# Minibinder mutations against toxin CcdB

This site on toxin CcdB from Sphingomonadaceae poses a mixed chemical problem. Nonpolar side chains on strands and loops lie beside acidic residues, so a binder must cover greasy surface while accommodating nearby charges.

Target sequence: MARFDVIKTKSDALVVDCQSEFLEYLQTRFVIPLLPPDLEPKIAERLNPVFLIEGQNYVLYPQFSASIAVRELGPPVASLANQHSRIIDALDMLVSGF

Starting binder, 79 residues: MSEVEIRKRALQTKLSDLERFVAQHSGPAAETAKQKLKWIREKADAMGVGPENLQKLKSLEFLFYIVEVGFEAALEAAQ

Here is the predicted structure of the unmutated complex.
């Protein structure tokens, strides 16, 4: 499981695994939900960036980020590693306001 | 009744139960949980019940789980 993998949870939701590889020994992963676009109004492209996952658009929703137990995670279905700067920028906006 | 409709009604019941439980508490954890539950409630109530809504429903169920576990953890830490 690699950082910035898109993972389907046991409940069949999509999350991005943002856990640092130096912390893989923990029994939890820090994840950010990916939501269908019609759940979120288009408020801020930087805070809620849109990604194409398996042919469908999803919105990253850092406001609901959480650490969840590793046992709640299923297999990876995609990777956003090549777009990690957009994910980091969204987290920066939530944390620092920039 | 469709799978989406059955699960939407179940989620709405779970929301009511957790909203009531959170309302029995005060402080930042309770206020945060209340705000997040309000968001989930608004999206669940506006959602249709056709099969195209299944992924939206799964997403809302997962967000509810996050709030539920997070609030329970905050209560445990305050002991």
């Amino acid at each position: 499981m690699a950082r910035f993998d898109v993972i389907k949870t046991k409940s069949d939701a999509l999350v991005v695994d943002c856990q640092s590889e130096f912390l893989e020994y923990l029994q939890t992963r820090f994840v950010i939900p990916l939501l269908p676009p019609d759940l979120e109004p288009k408020i801020a492209e930087r805070l809620n960036p849109v990604f194409l996952i398996e042919g469908q658009n999803y919105v990253l929703y850092p406001q609901f980020s959480a650490s969840i137990a590793v046992r709640e995670l299923g297999p990876p279905v995609a990777s956003l590693a090549n777009q990690h700067s957009r994910i980091i920028d969204a987290l920066d906006m939530l944390v620092s306001g920039f | 009744m469709s799978e989406v409709e059955i699960r939407k009604r179940a989620l709405q019941t779970k929301l009511s139960d957790l909203e009531r439980f959170v309302a029995q508490h005060s402080g930042p954890a309770a206020e945060t949980a209340k705000q997040k539950l309000k968001w989930i409630r608004e999206k669940a109530d506006a959602m249709g019940v056709g099969p195209e809504n299944l992924q939206k429903l799964k997403s809302l169920e997962f967000l509810f789980y996050i709030v539920e576990v997070g609030f329970e953890a905050a209560l445990e830490a305050a002991q």

All structures are predicted, and each effect reflects a computed assessment of the interface, not an experiment. Mutations are always in the binder, and each variant is compared with the template, the best design up to that point.

## 1. Ile66Thr

Ile66, on binder helix 3, packs against target Ala66. Threonine is predicted to be tolerated, leaving the template unchanged. It keeps that contact, so a smaller branched side chain seems sufficient.

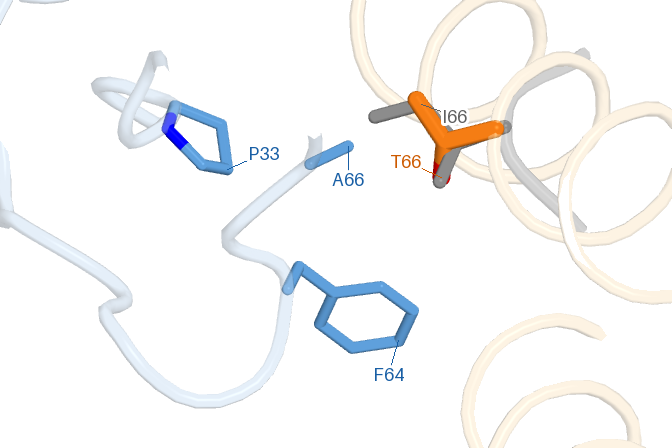
Ile66Thr near target Pro33, Phe64 and Ala66, with the old side chain gray, the new one orange and target residues blue. Throughout, dashed lines are the polar contacts of just the one model drawn; some don't hold up in repeat predictions, and the text doesn't count them.

## 2. Lys36Arg

Lys36, on helix 2, rests on target Phe64. The mutation is predicted to be advantageous and gives a new template. Arginine keeps the packing and hydrogen-bonds to the target's Gln63 backbone, while binder Trp39 gains contacts with target Leu39 and Glu40. Either addition may help.

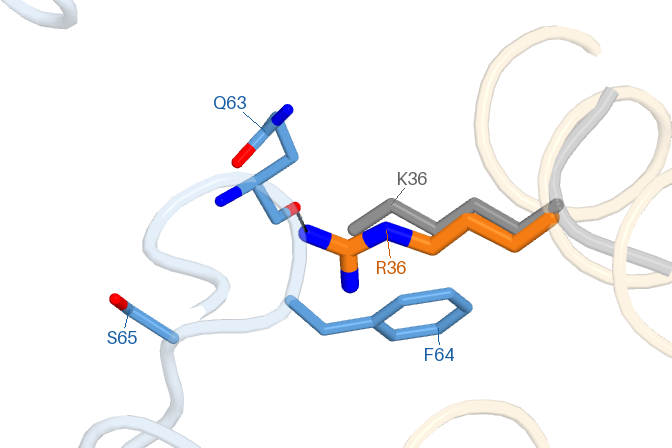
Lys36Arg with target Gln63, Phe64 and Ser65.

## 3. Arg36Leu and Phe62Tyr

Arg36 touches target Gln63 and Phe64, while Phe62, on helix 3, covers target Thr9, Ala13, Val15 and Ile68. Together the mutations are predicted to be severely damaging. Leucine retains Phe64 but cannot supply the hydrogen bond. Tyrosine shifts toward target Pro33 and Leu35 and bonds to the Leu14 backbone. Either change could be responsible.

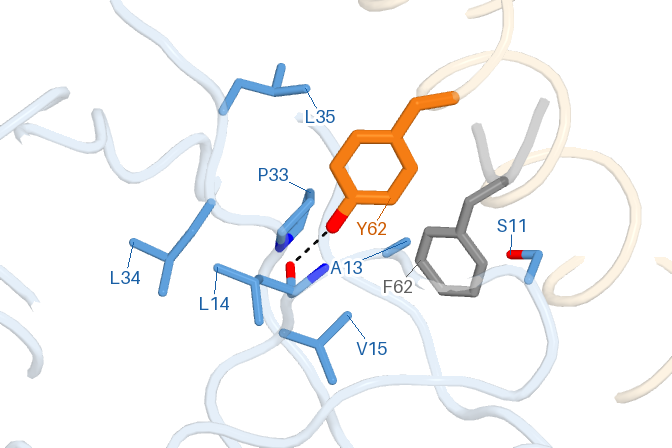
Phe62Tyr with target Ala13, Leu14, Val15, Pro33 and Leu35.

## 4. Phe62Met

Here only Phe62, over the target's strands, changes. The prediction is that methionine is damaging. It keeps target Thr9, Ala13 and Val15 but trades Ile68 for Pro33, and binder Trp39 leaves target Phe64. In this setting, a flexible chain may fill the space less well than a ring.

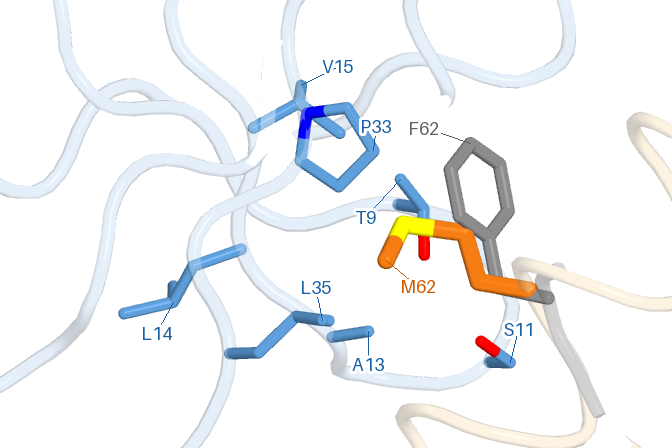
Phe62Met with target Thr9, Ala13, Val15 and Pro33.

## 5. Arg36Lys, Lys56Phe and Lys58Gly

Arg36 bonds to the target's Gln63 backbone, and on helix 3, Lys56 and Lys58 form salt bridges with target Asp38 and Asp12, respectively. This combination is predicted to be highly damaging. Lys36 preserves the backbone bond, but Phe56 touches only target Pro36, and Gly58 makes almost no contact. Losing both salt bridges is a plausible cause, and glycine may also weaken the helix.

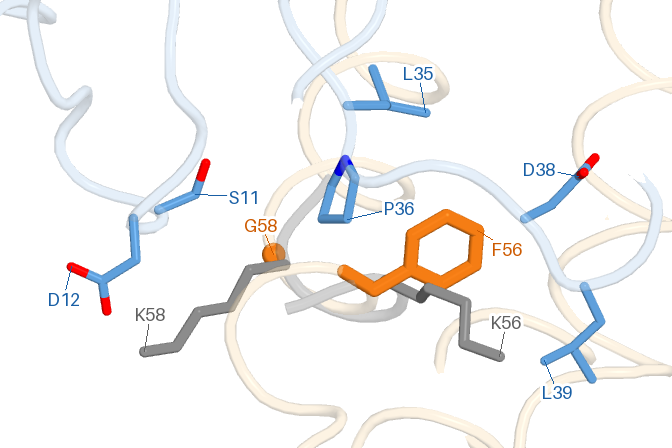
Lys56Phe and Lys58Gly with target Asp12, Pro36, Asp38 and Leu39.

## 6. Lys43Leu, Lys58Glu and Leu63Ile

Lys43, on helix 2, bonds to the target's Leu39 backbone and pairs with Glu40. Lys58 pairs with target Asp12, and Leu63 sits against target Pro33, Leu35 and Phe64. A strongly damaging effect is predicted. Ile63 keeps the same partners, but Leu43 loses the polar contacts and Glu58 places negative charge beside Asp12, suggesting an electrostatic penalty.

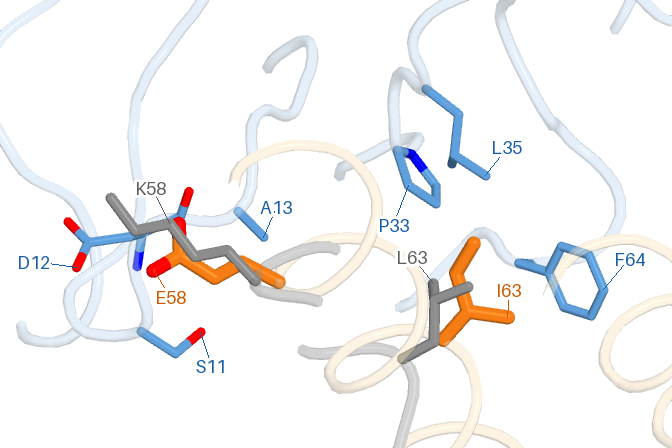
Leu63Ile and Lys58Glu with target Asp12, Pro33, Leu35 and Phe64.

## 7. Lys43Leu, Lys56Tyr and Phe62Leu

The two lysines pair with target Glu40 and Asp38, and Phe62 spans the strand surface. The variant is predicted to be very damaging. Leu43 only grazes the target, Tyr56 replaces a salt bridge with a hydrogen bond to Asp38, and Leu62 reaches just target Thr9 and Ala13. Charge pairing and nonpolar coverage both shrink, and either may matter.

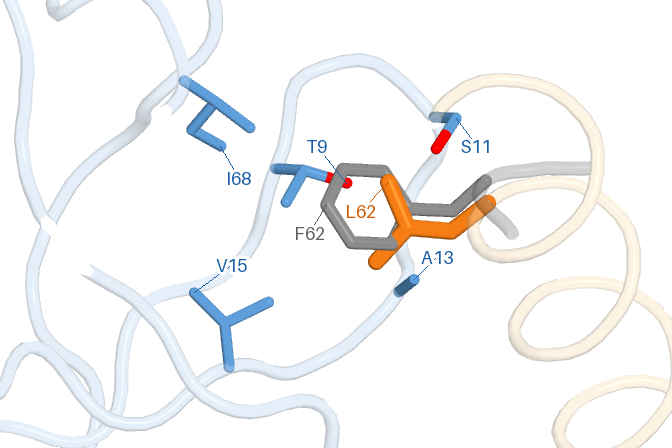
Phe62Leu with target Thr9, Ala13, Val15 and Ile68.

## 8. Lys43Ile and Glu52Lys

Lys43 engages target Leu39 and Glu40, whereas Glu52, in a binder loop, has no lasting partner. These mutations are predicted to be heavily damaging. Ile43 keeps only the packing on Leu39, and Lys52 finds no stable contact. The missing polar bonds at 43 are the likelier explanation, though the charge reversal could contribute.

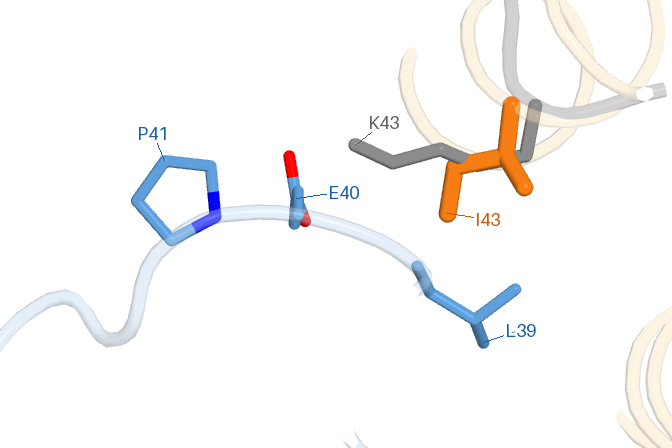
Lys43Ile with target Leu39, Glu40 and Pro41.

## 9. Leu60Met and Leu63Trp

Leu60, on helix 3, touches target Leu39, and Leu63 lies on the target's Pro33, Leu35 and Phe64 patch. Replacing both is predicted to be severely damaging. No reliable binding geometry emerges, so the new contacts are unknown. Tryptophan may simply be too large.

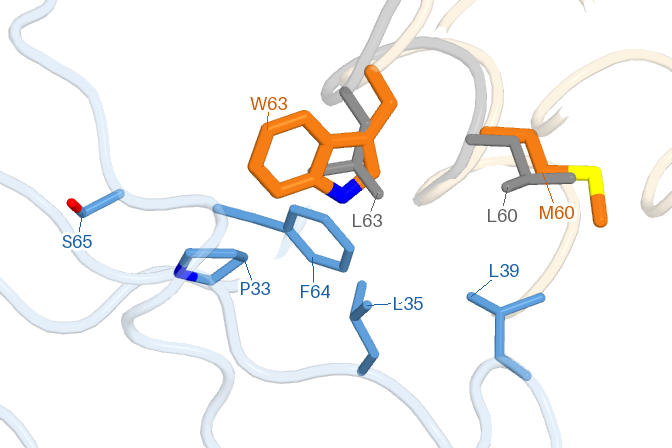
Leu63Trp and Leu60Met with target Pro33, Leu35, Leu39 and Phe64.

## 10. Lys58Arg and Leu63Tyr

Lys58 pairs with target Asp12, and Leu63 occupies the nonpolar patch. This pair, too, is predicted to be highly damaging, and the binder's placement is again uncertain. Since arginine preserves the charge, suspicion falls on the bulky ring at 63, although it is never tested alone.

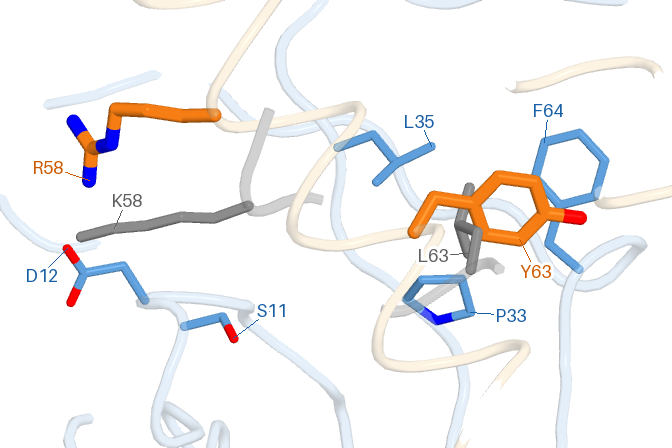
Leu63Tyr and Lys58Arg with target Asp12, Pro33, Leu35 and Phe64.

## 11. Ile40Met and Lys56Arg

Ile40, on helix 2, packs against target Phe64, while Lys56 contacts target Pro36, Asp38 and Leu39. The predicted effect is damaging. Met40 makes no consistent contact, and Arg56 keeps the salt bridge but leaves Leu39. Reduced packing may account for the decline.

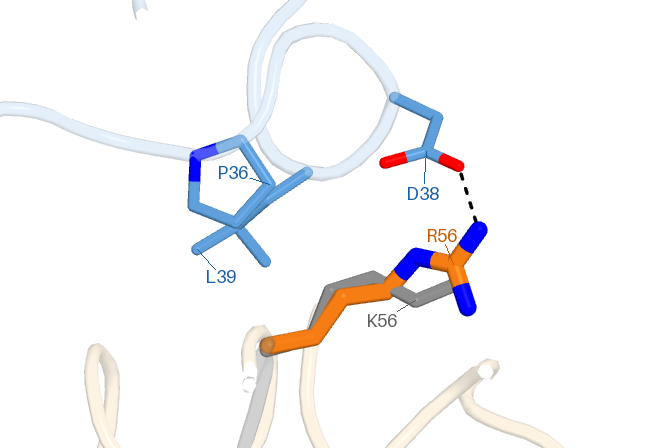
Lys56Arg with target Pro36, Asp38 and Leu39.

## 12. Ser59Glu and Phe62Met

Ser59, on helix 3, only brushes the target around Leu35 and Pro36, and Phe62 covers the strands. The combination is predicted to be advantageous and becomes the template. The binder shifts: Glu59 packs against target Leu35, Pro36, Asp38 and Leu39, Met62 lies on Ala13 and Leu35, and binder Tyr65 gains target Thr9 and Ser11. Because Phe62Met alone is predicted to be damaging, Glu59 makes the difference here, perhaps by filling space despite its like charge near Asp38.

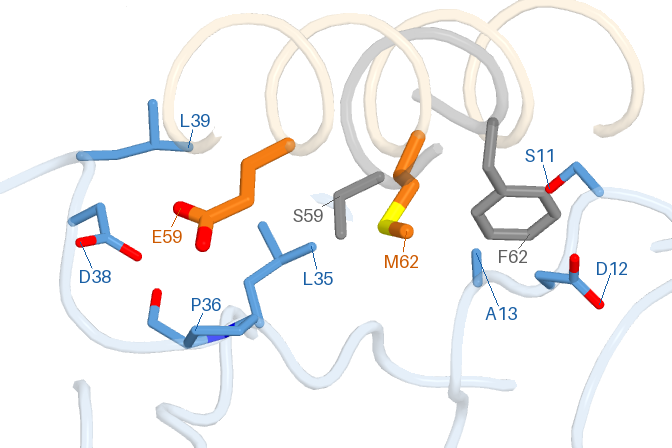
Ser59Glu and Phe62Met with target Ala13, Leu35, Pro36, Asp38 and Leu39.

## 13. Tyr65His

Tyr65, on helix 3, packs against target Thr9, Ser11 and Glu72 and hydrogen-bonds to that glutamate. Histidine is predicted to be strongly damaging. It bonds to Thr9 and Ser11 but loses Glu72, suggesting that tyrosine's longer reach matters.

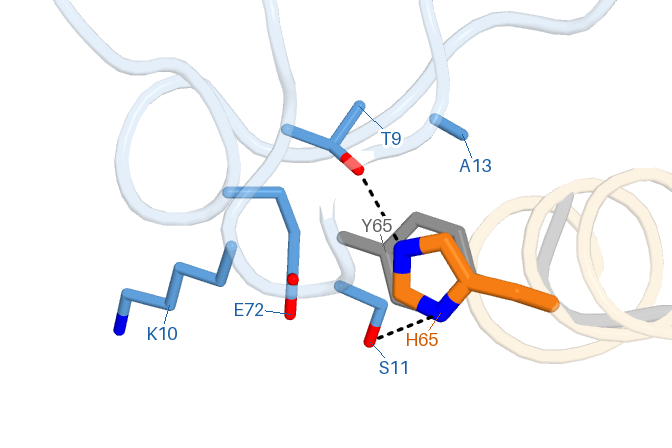
Tyr65His with target Thr9, Ser11 and Glu72.

## 14. Val69Ile and Glu76Trp

Further along helix 3, Val69 touches target Ile68 and Glu72, and Glu76 pairs with target Arg71. The variant is predicted to be damaging. Ile69 keeps both partners, while Trp76 has no steady one, so the lost salt bridge is the more likely cause.

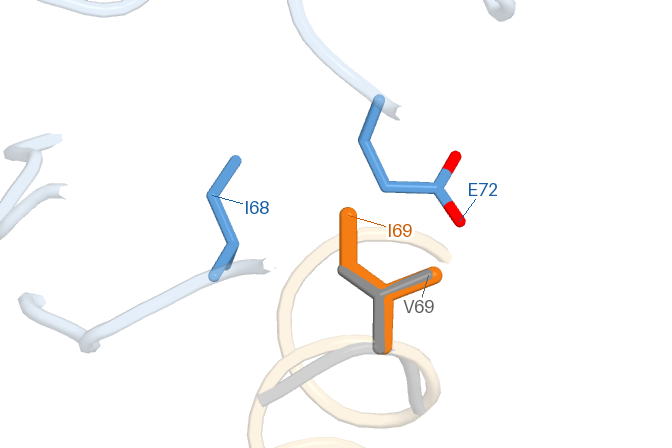
Val69Ile with target Ile68 and Glu72.

## 15. Arg36Lys, Gly48Pro and Glu59Asn

Arg36 rests on target Phe64 and bonds to the Gln63 and Ser65 backbone. Gly48 lies in a loop without stable target contact, and Glu59 sits beside target Asp38. An advantageous effect is predicted, making this the template. Lys36 retains Phe64 and Ser65, and Pro48 remains unengaged. Asn59 packs on target Leu35 and hydrogen-bonds to Asp38 and the Pro36 backbone, while binder Lys56 gains a salt bridge with target Glu40. Replacing repulsion with hydrogen bonds probably helps, and proline may stiffen the loop, but no mutation is isolated.

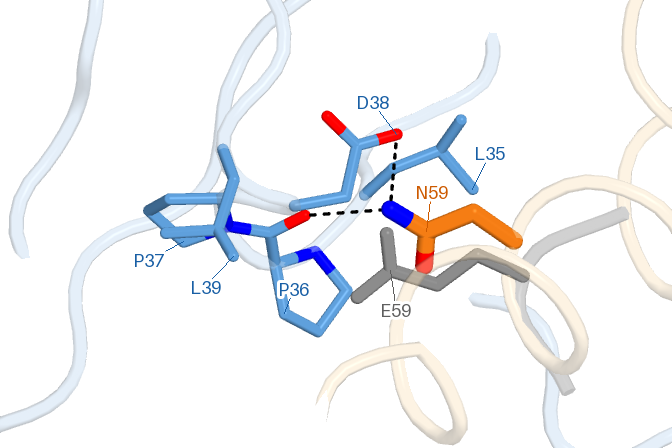
Glu59Asn with target Leu35, Pro36 and Asp38.

## 16. Glu52Asp

Glu52, in the binder loop, scarcely reaches target Leu39. Aspartate is predicted to be tolerated, and the template stands. It keeps the charge and has no steady partner, consistent with a peripheral position.

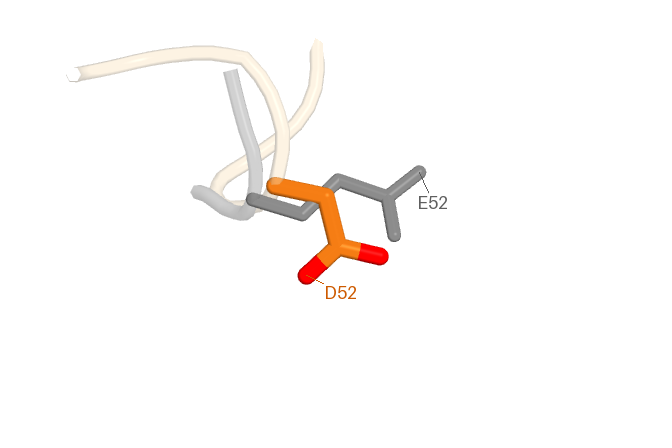
Glu52Asp, with no target residue near enough to draw.

## What the predictions favor

Variant 15 is the best design, with a confidently modelled interface and a large predicted improvement over the start. It carries Gly48Pro, Ser59Asn and Phe62Met, with position 36 back to lysine.

Final binder: MSEVEIRKRALQTKLSDLERFVAQHSGPAAETAKQKLKWIREKADAMPVGPENLQKLKNLEMLFYIVEVGFEAALEAAQ

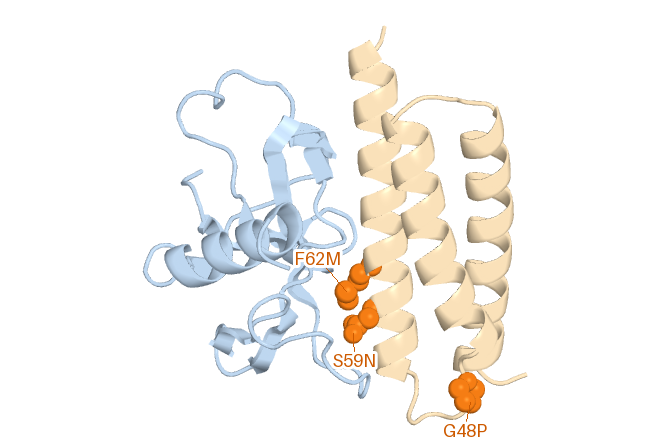
The final complex, with the target pale blue, the binder pale orange and side chains that differ from the start as orange spheres.

The predictions favor a nonpolar center, with binder Leu63 on target Pro33, Leu35 and Phe64, and binder Trp39 and Ile40 also covering Phe64. Position 62 needs a sizeable nonpolar side chain, with methionine favored only alongside a change at 59.

Around this center, the favored binder has lysine or arginine at 36 to reach the target backbone, and lysines at 43 and 56 facing the acidic Asp38 to Glu40 loop. Asn59 offers that loop neutral hydrogen bonds, Tyr65 reaches target Glu72, and Glu76 pairs with target Arg71.

The changes to avoid are histidine at 65 and, judging only from combined mutations, aromatic rings at 63, nonpolar replacements at 43, 56 or 76, and loss of the positive charge at 58.